Redesigning a minibinder against a bacterial YkoF domain protein

The target was a bacterial thiamin/hydroxymethyl pyrimidine-binding YkoF putative domain-containing protein.

Target sequence: MIQAEVSLYPLKELDIATDINDFLNQLKSTGLDVEFGRMSSIVSGELPQVFDGLKEAFQKIADKKQSVLIIKVSNACPLPKQKR

Starting minibinder: SSPAERLGRRIYDRVREMARKKLGDNVDMELHVFYYAKARGWKILLHVFDRRKGKRVFVNILMYDDGSLEVDIIGEDAELLRDVKAVVEAILH

Here is the predicted structure of the unmutated complex.
């Protein structure tokens, strides 16, 4: 189980919201857990599934448009804080 | 810090100042600055999100190793786009 924080930056297009939503919906359609945020989204799943999902979703955008995908990945999923 | 990191910070600070004046707390911003070896230059990426309208502007600057710049600014809202462009252009002149 890993987490990735992801942000898609379309570079040359005026239809930014559509591009971002299409990317995120493609990720969600792969069965990954996607939590949508304002500046970024959190993707959770098994390591191969997360990276395969990101590859597939980004490939579809990259085939049509110039963009940057920012990814932060961690395998250090914190447990809920214990009482101190 | 690199010249690109300093420019990125200056752009961020000036755009934030303008955005807070016009939108108050209803704006989110994020800056990324990194070296892009394929282009032999630095990328400066700024994301501005108007929380009221749900609209975005992206600033994309490539600062080549020789100091030359390529600038692309795109946005979903004509007013915010114009305002961000004006701030960025004032800094780069």
């Amino acid at each position: 189980m890993i987490q990735a924080e992801v942000s898609l930056y379309p570079l040359k297009e005026l239809d930014i919201a559509t591009d971002i939503n299409d990317f995120l919906n493609q990720l969600k359609s792969t069965g990954l857990d996607v939590e949508f945020g304002r500046m970024s989204s959190i993707v959770s799943g098994e390591l191969p599934q997360v990276f395969d999902g990101l590859k597939e979703a980004f490939q579809k955008i990259a085939d049509k448009k110039q963009s940057v995908l920012i990814i932060k990945v961690s395998n250090a999923c914190p447990l809920p804080k214990q009482k101190r | 810090s690199s010249p690109a990191e300093r420019l990125g910070r200056r752009i961020y600070d000036r755009v934030r100042e303008m955005a807070r004046k016009k939108l108050g707390d209803n704006v989110d911003m994020e800056l990324h600055v990194f070296y892009y070896a394929k282009a032999r230059g630095w990328k400066i990426l700024l994301h501005v999100f108007d929380r009221r309208k749900g609209k975005r502007v992206f600033v994309n600057i490539l600062m080549y190793d020789d100091g030359s710049l390529e600038v692309d600014i795109i946005g979903e809202d004509a007013e915010l786009l114009r305002d961000v462009k004006a701030v960025v252009e004032a800094i780069l002149h």

All structures and binding effects described here were predicted by computer, and none was measured.

The first variant, His47Ile with Arg56Met, ranked far below the starting binder. His47 had rested against the target's Tyr9 and Met39, while Arg56 hydrogen-bonded to the backbone of target Arg38, which methionine's side chain cannot do. No reliable complex emerged, so the starting binder remained the working design.

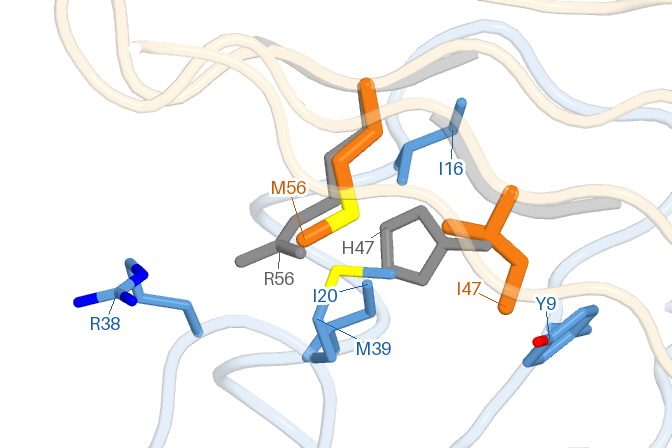
Arg56Met and His47Ile overlaid on the earlier pose near target Tyr9, Arg38 and Met39, with old side chains gray, new ones orange and target residues blue. The close-ups each come from a single predicted structure, whose polar contacts are dashed; the description keeps to bonds found in a majority of the models.

Phe34Leu with Glu76Trp was predicted to destabilize the complex. The binder sat differently: Leu34 met the target's Ile16 and Ala17, where Glu76 had been, and Trp76 lay against target Ile70, which Phe34 had only grazed. Tryptophan could not preserve the glutamate's hydrogen bond to the Ala17 backbone from there.

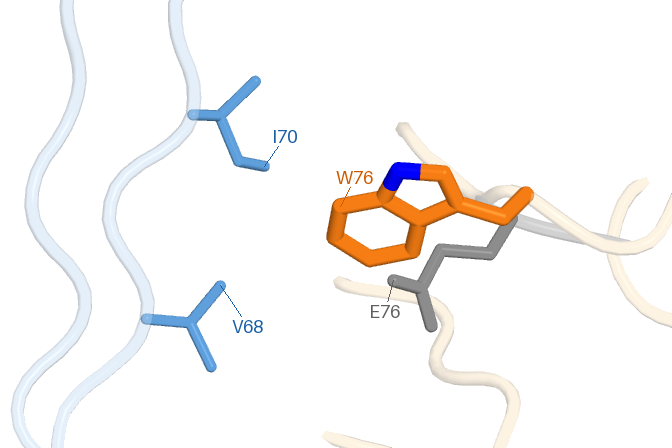
Glu76Trp near target Val68 and Ile70, with the old binder overlaid on the new pose.

Leu45Ile with Arg56Lys was predicted to be neutral and was not adopted. Both substitutions conserved the chemistry. Isoleucine covered the target's Tyr9 and Val68 as leucine had, and lysine kept the hydrogen bond to the target's Arg38 backbone while also reaching its Ile20.

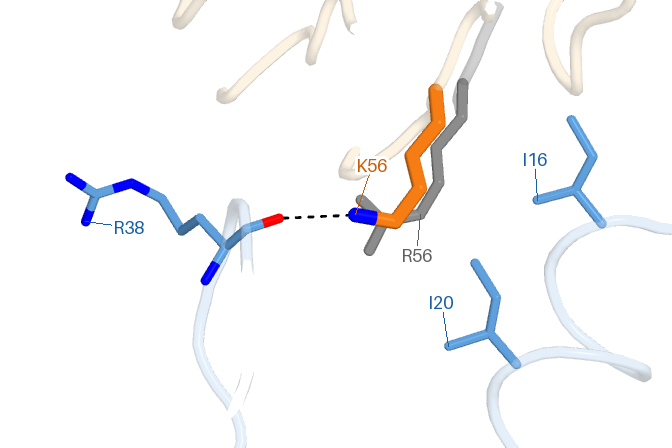
Arg56Lys with target Ile16, Ile20 and Arg38.

Phe58Arg with Asp72Gln ranked much lower, with no dependable pose. Phe58 had nestled among the target's Tyr9, Pro10, Ile16 and Ile20, a largely nonpolar patch that probably suits a charge poorly. Glutamine also lacked the charge behind Asp72's salt bridge to target Lys12.

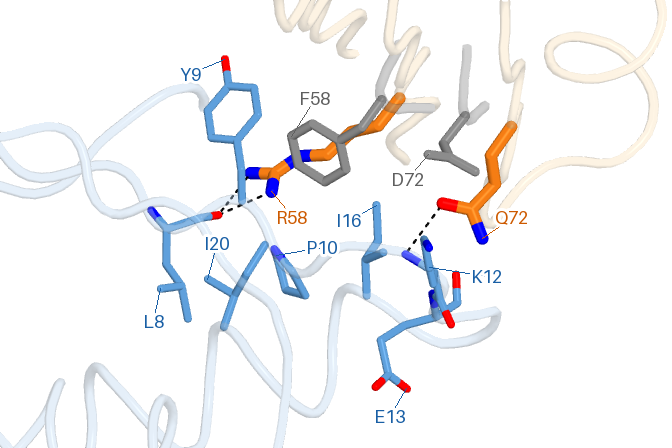
Phe58Arg and Asp72Gln with target Tyr9, Pro10, Lys12, Ile16 and Ile20.

His47Tyr with Phe49Leu was predicted to stabilize the complex and became the working design. The partners were unchanged: target Tyr9 and Met39 for position 47, and target Arg38 and Met39 for position 49. A larger ring beside a smaller hydrophobic side chain may have fitted better around Met39, although binder Arg56 lost its hydrogen bond.

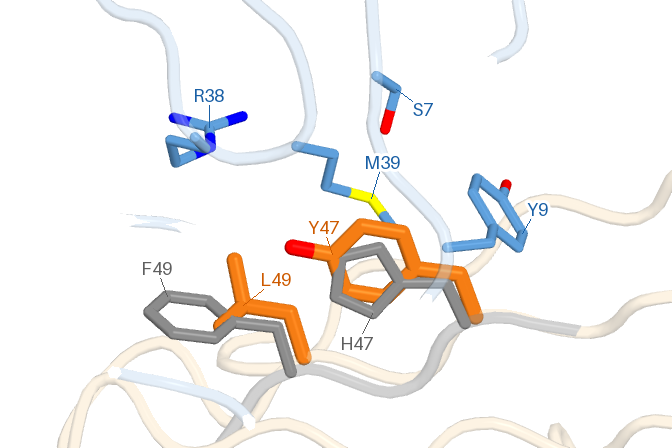
His47Tyr and Phe49Leu with target Tyr9, Arg38 and Met39.

Leu45Lys with Phe58Arg was predicted to be strongly deleterious, and no trustworthy pose was found. Both original residues had touched the target's Tyr9, with Leu45 also against its Val68. Burying two positive charges on this surface would likely be costly.

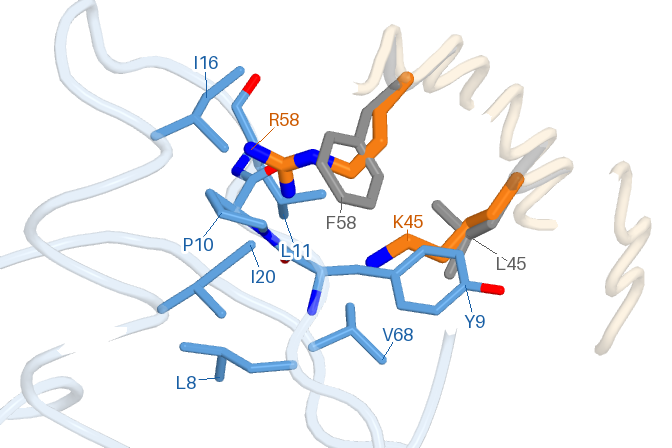
Phe58Arg and Leu45Lys overlaid on the earlier pose near target Tyr9, Ile16 and Val68.

Asp28Glu with Leu46Tyr also ranked far lower and could not be placed with confidence. Asp28 had formed a salt bridge with target Arg38, and glutamate retained the necessary charge. Leu46 had hardly reached target Tyr9, so the contacts offered little explanation.

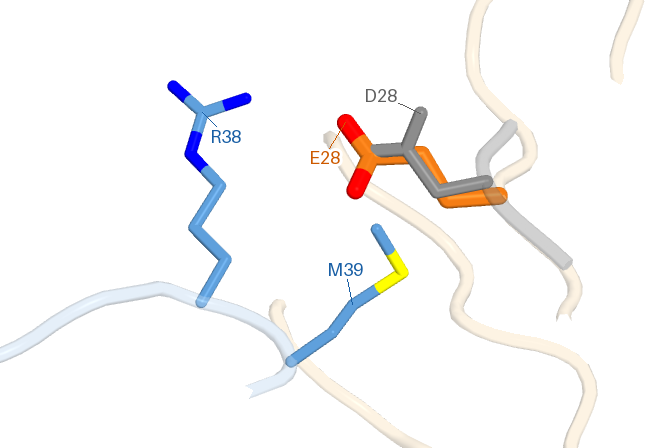
Asp28Glu with target Arg38 and Met39.

Predicted affinity was lower for Glu70Gln with Glu76Gln. Binder Glu70 had formed a salt bridge with target Lys12, which the neutral amide only brushed. Gln76 stayed against target Ile16 but lost the hydrogen bond to the Ala17 backbone. Either loss could have mattered.

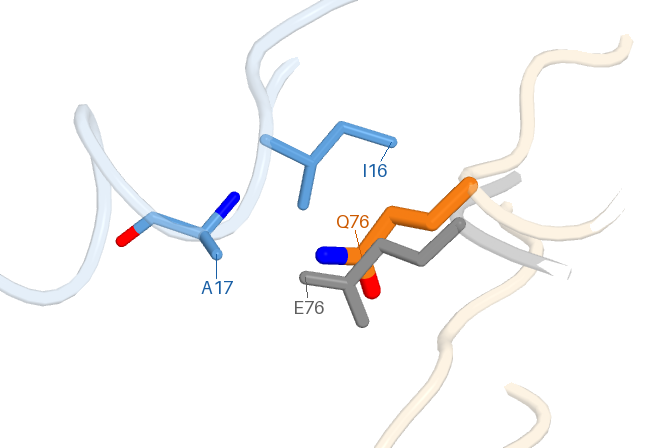
Glu76Gln with target Ile16 and Ala17.

Lys43Trp with Asp50Ser was expected to be a stronger binder and became the working design, retaining Tyr47 and Leu49. Lysine had scarcely met target Leu11, whereas tryptophan laid its broad ring against it. Binder Asn60 also gained hydrogen bonds to the backbone of target Pro10 and Leu11. Position 50 had no lasting target contact before or after, making tryptophan the likelier contributor, though it was not tested alone.

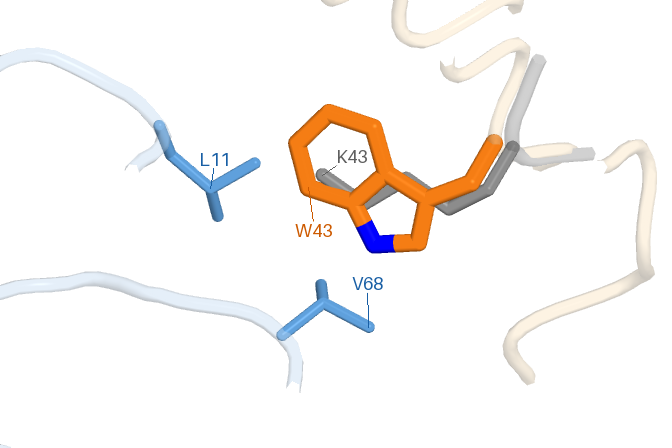
Lys43Trp with target Leu11 and Val68.

Leu45Phe with Phe58Leu ranked much lower and gave no reliable complex. Exchanging these residues preserved their hydrophobic character, which suggested that shape also mattered on either side of the target's Tyr9.

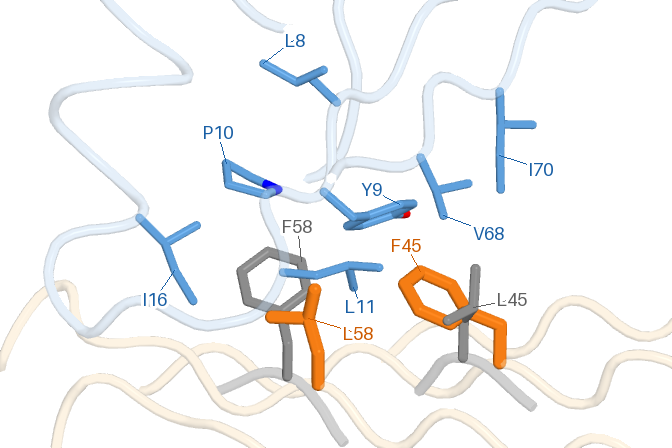
Phe58Leu and Leu45Phe with target Tyr9, Pro10, Ile16 and Val68.

Arg51Asp with Glu76Gln was predicted to destabilize the complex greatly. Arg51 had leaned on target Arg38 despite their like charges, and the shorter aspartate made only glancing contact. Gln76 again lacked the hydrogen bond to target Ala17. Elsewhere, binder Glu70 lost its salt bridge and Asn60 its bond to target Leu11.

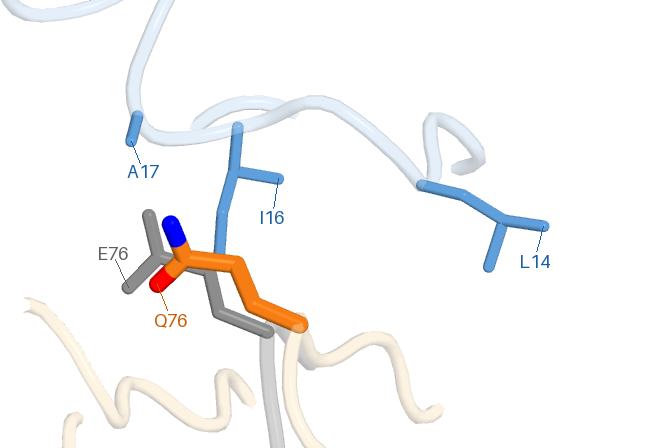
Glu76Gln with target Leu14, Ile16 and Ala17.

Asp28Phe with Tyr47Gln was expected to be a much weaker binder. Phenylalanine touched target Arg38 but gave up the salt bridge and the contact with target Met39. Gln47 kept tyrosine's partners without offering a ring, and binder His32 lost its hydrogen bond to target Tyr9.

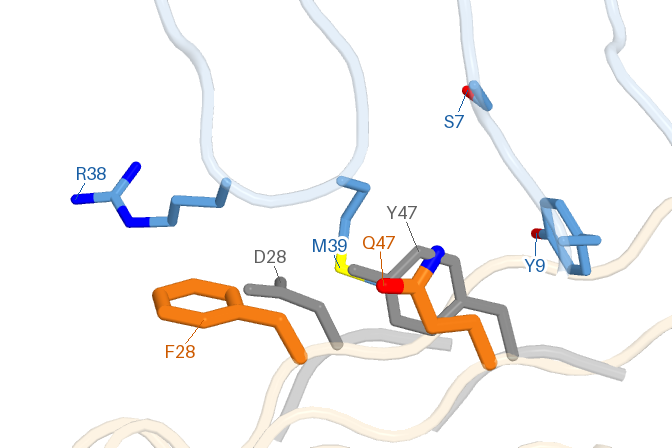
Tyr47Gln and Asp28Phe with target Tyr9, Arg38 and Met39.

His32Trp with Tyr47Val ranked far lower, leaving the pose uncertain. His32 had both hydrogen-bonded to target Tyr9 and touched target Ile70. Tryptophan may have been too bulky there, or valine too short to cover the target's Tyr9 and Met39.

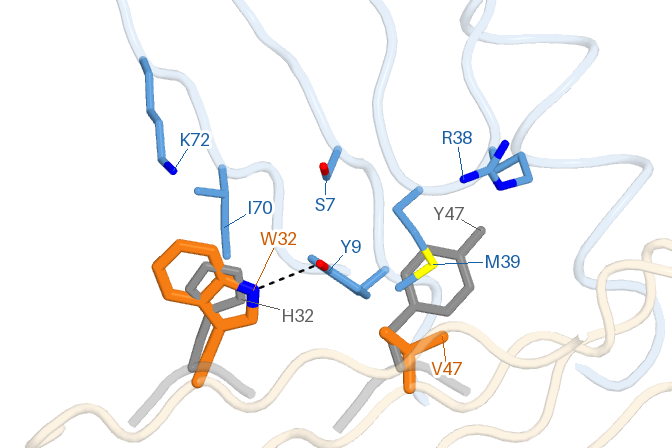
His32Trp and Tyr47Val with target Tyr9, Met39 and Ile70.

Predicted affinity was much lower for Asp28Glu with Ile74Val. Glu28 preserved the salt bridge to target Arg38 and the contact with Met39. Ile74, however, had spanned the target's Pro10, Leu11, Lys12, Leu14 and Ile16, and valine, one carbon smaller, reached only Ile16. That shrinkage was a plausible cause, although glutamate was not cleared.

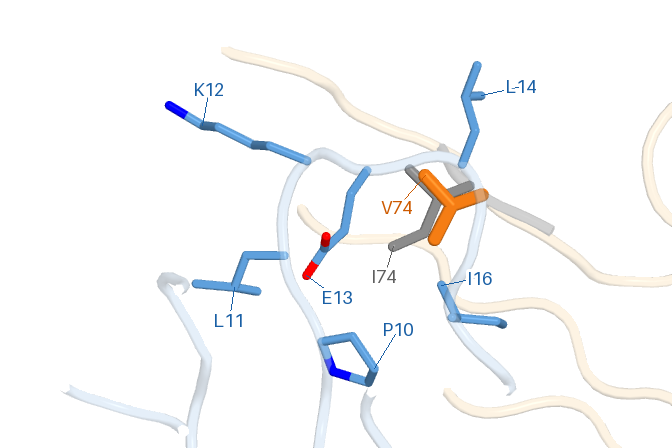
Ile74Val with target Pro10, Leu11, Lys12, Leu14 and Ile16.

Arg51Asp with Phe58Val was predicted to be strongly deleterious. Here aspartate did form a salt bridge with target Arg38, but valine merely skimmed the patch that Phe58 had filled. Binder Asn60 lost both backbone hydrogen bonds, and Asp72 replaced Glu70 as the partner of target Lys12. The new charge pairing apparently could not offset the losses.

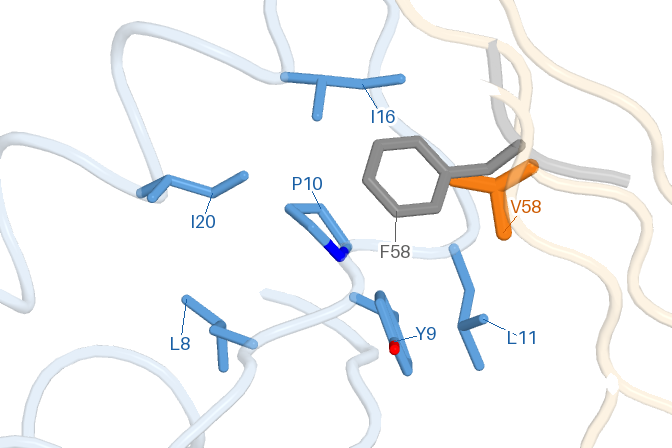
Phe58Val with target Tyr9, Pro10, Leu11, Ile16 and Ile20.

Glu30Gln with Tyr47Phe ranked much lower. Gln30 kept glutamate's hydrogen bond to target Tyr9, and Phe47 still lay against target Tyr9 and Met39. These local contacts did not explain the drop, though binder Asn60 again lost both backbone bonds.

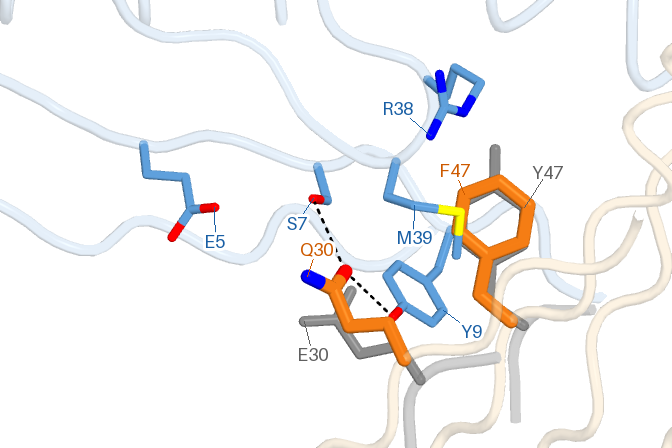
Tyr47Phe and Glu30Gln with target Glu5, Tyr9 and Met39.

Arg51Leu with Glu76Pro was expected to be a far weaker binder. Leucine removed the like-charge pairing but kept little contact with target Arg38. Proline, which cannot donate a hydrogen bond, lost hold of the target's Ile16 and Ala17, and binder Glu70's salt bridge disappeared as well.

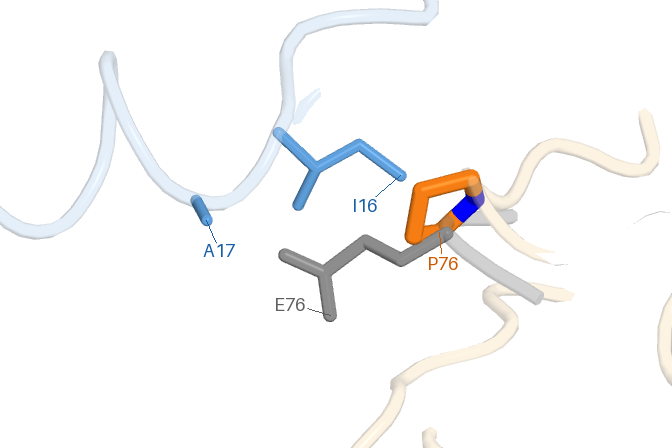
Glu76Pro with target Ile16 and Ala17.

Tyr36Asp with Tyr47His was predicted to be neutral and was not kept. Position 36 had no persistent target contact, and histidine met the same target residues, Tyr9 and Met39. Binder His32 lost its hydrogen bond while Arg56 regained one. This suggested that tyrosine was not essential at position 47.

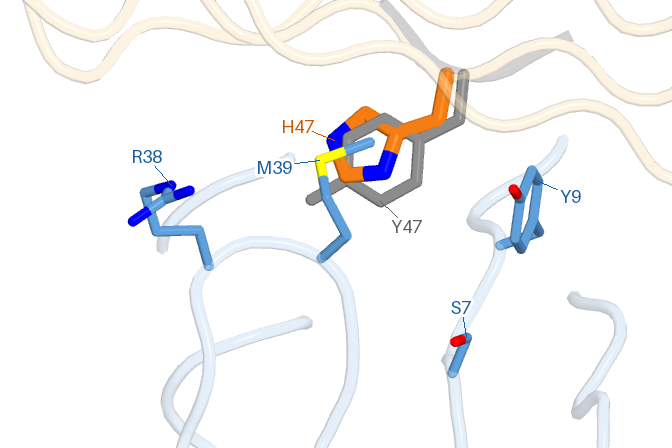
Tyr47His with target Tyr9, Arg38 and Met39.

The best design overall carried Lys43Trp, His47Tyr, Phe49Leu and Asp50Ser. It ranked far above the starting binder, and its interface was predicted with confidence.

Final sequence: SSPAERLGRRIYDRVREMARKKLGDNVDMELHVFYYAKARGWWILLYVLSRRKGKRVFVNILMYDDGSLEVDIIGEDAELLRDVKAVVEAILH

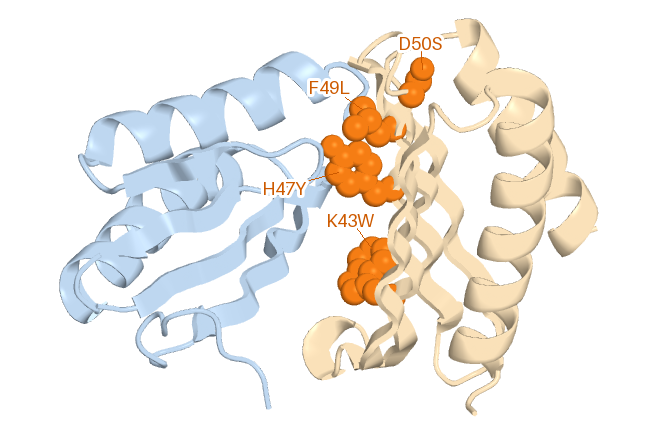
The final complex, with the target pale blue, the binder pale orange and side chains that differ from the start as orange spheres.

The predictions favored a closely fitted, largely nonpolar surface around the target's Tyr9 and the loop after it. On the binder, that meant phenylalanine at 58, leucine or isoleucine at 45, isoleucine at 74, and tryptophan at 43 against target Leu11. Near target Met39, they favored tyrosine or histidine at 47, both rings able to hydrogen-bond, beside leucine at 49.

The favored polar contacts ran from binder Asp28 to target Arg38, from Glu70 to target Lys12, from Glu30 and His32 to target Tyr9, and from Asn60 and Glu76 to the target backbone. Because substitutions came in pairs, each preference remained an inference. The predictions argued against putting charges on the nonpolar patch, shrinking position 58 or 74, replacing Glu76, or removing Arg51 merely because it faced another arginine.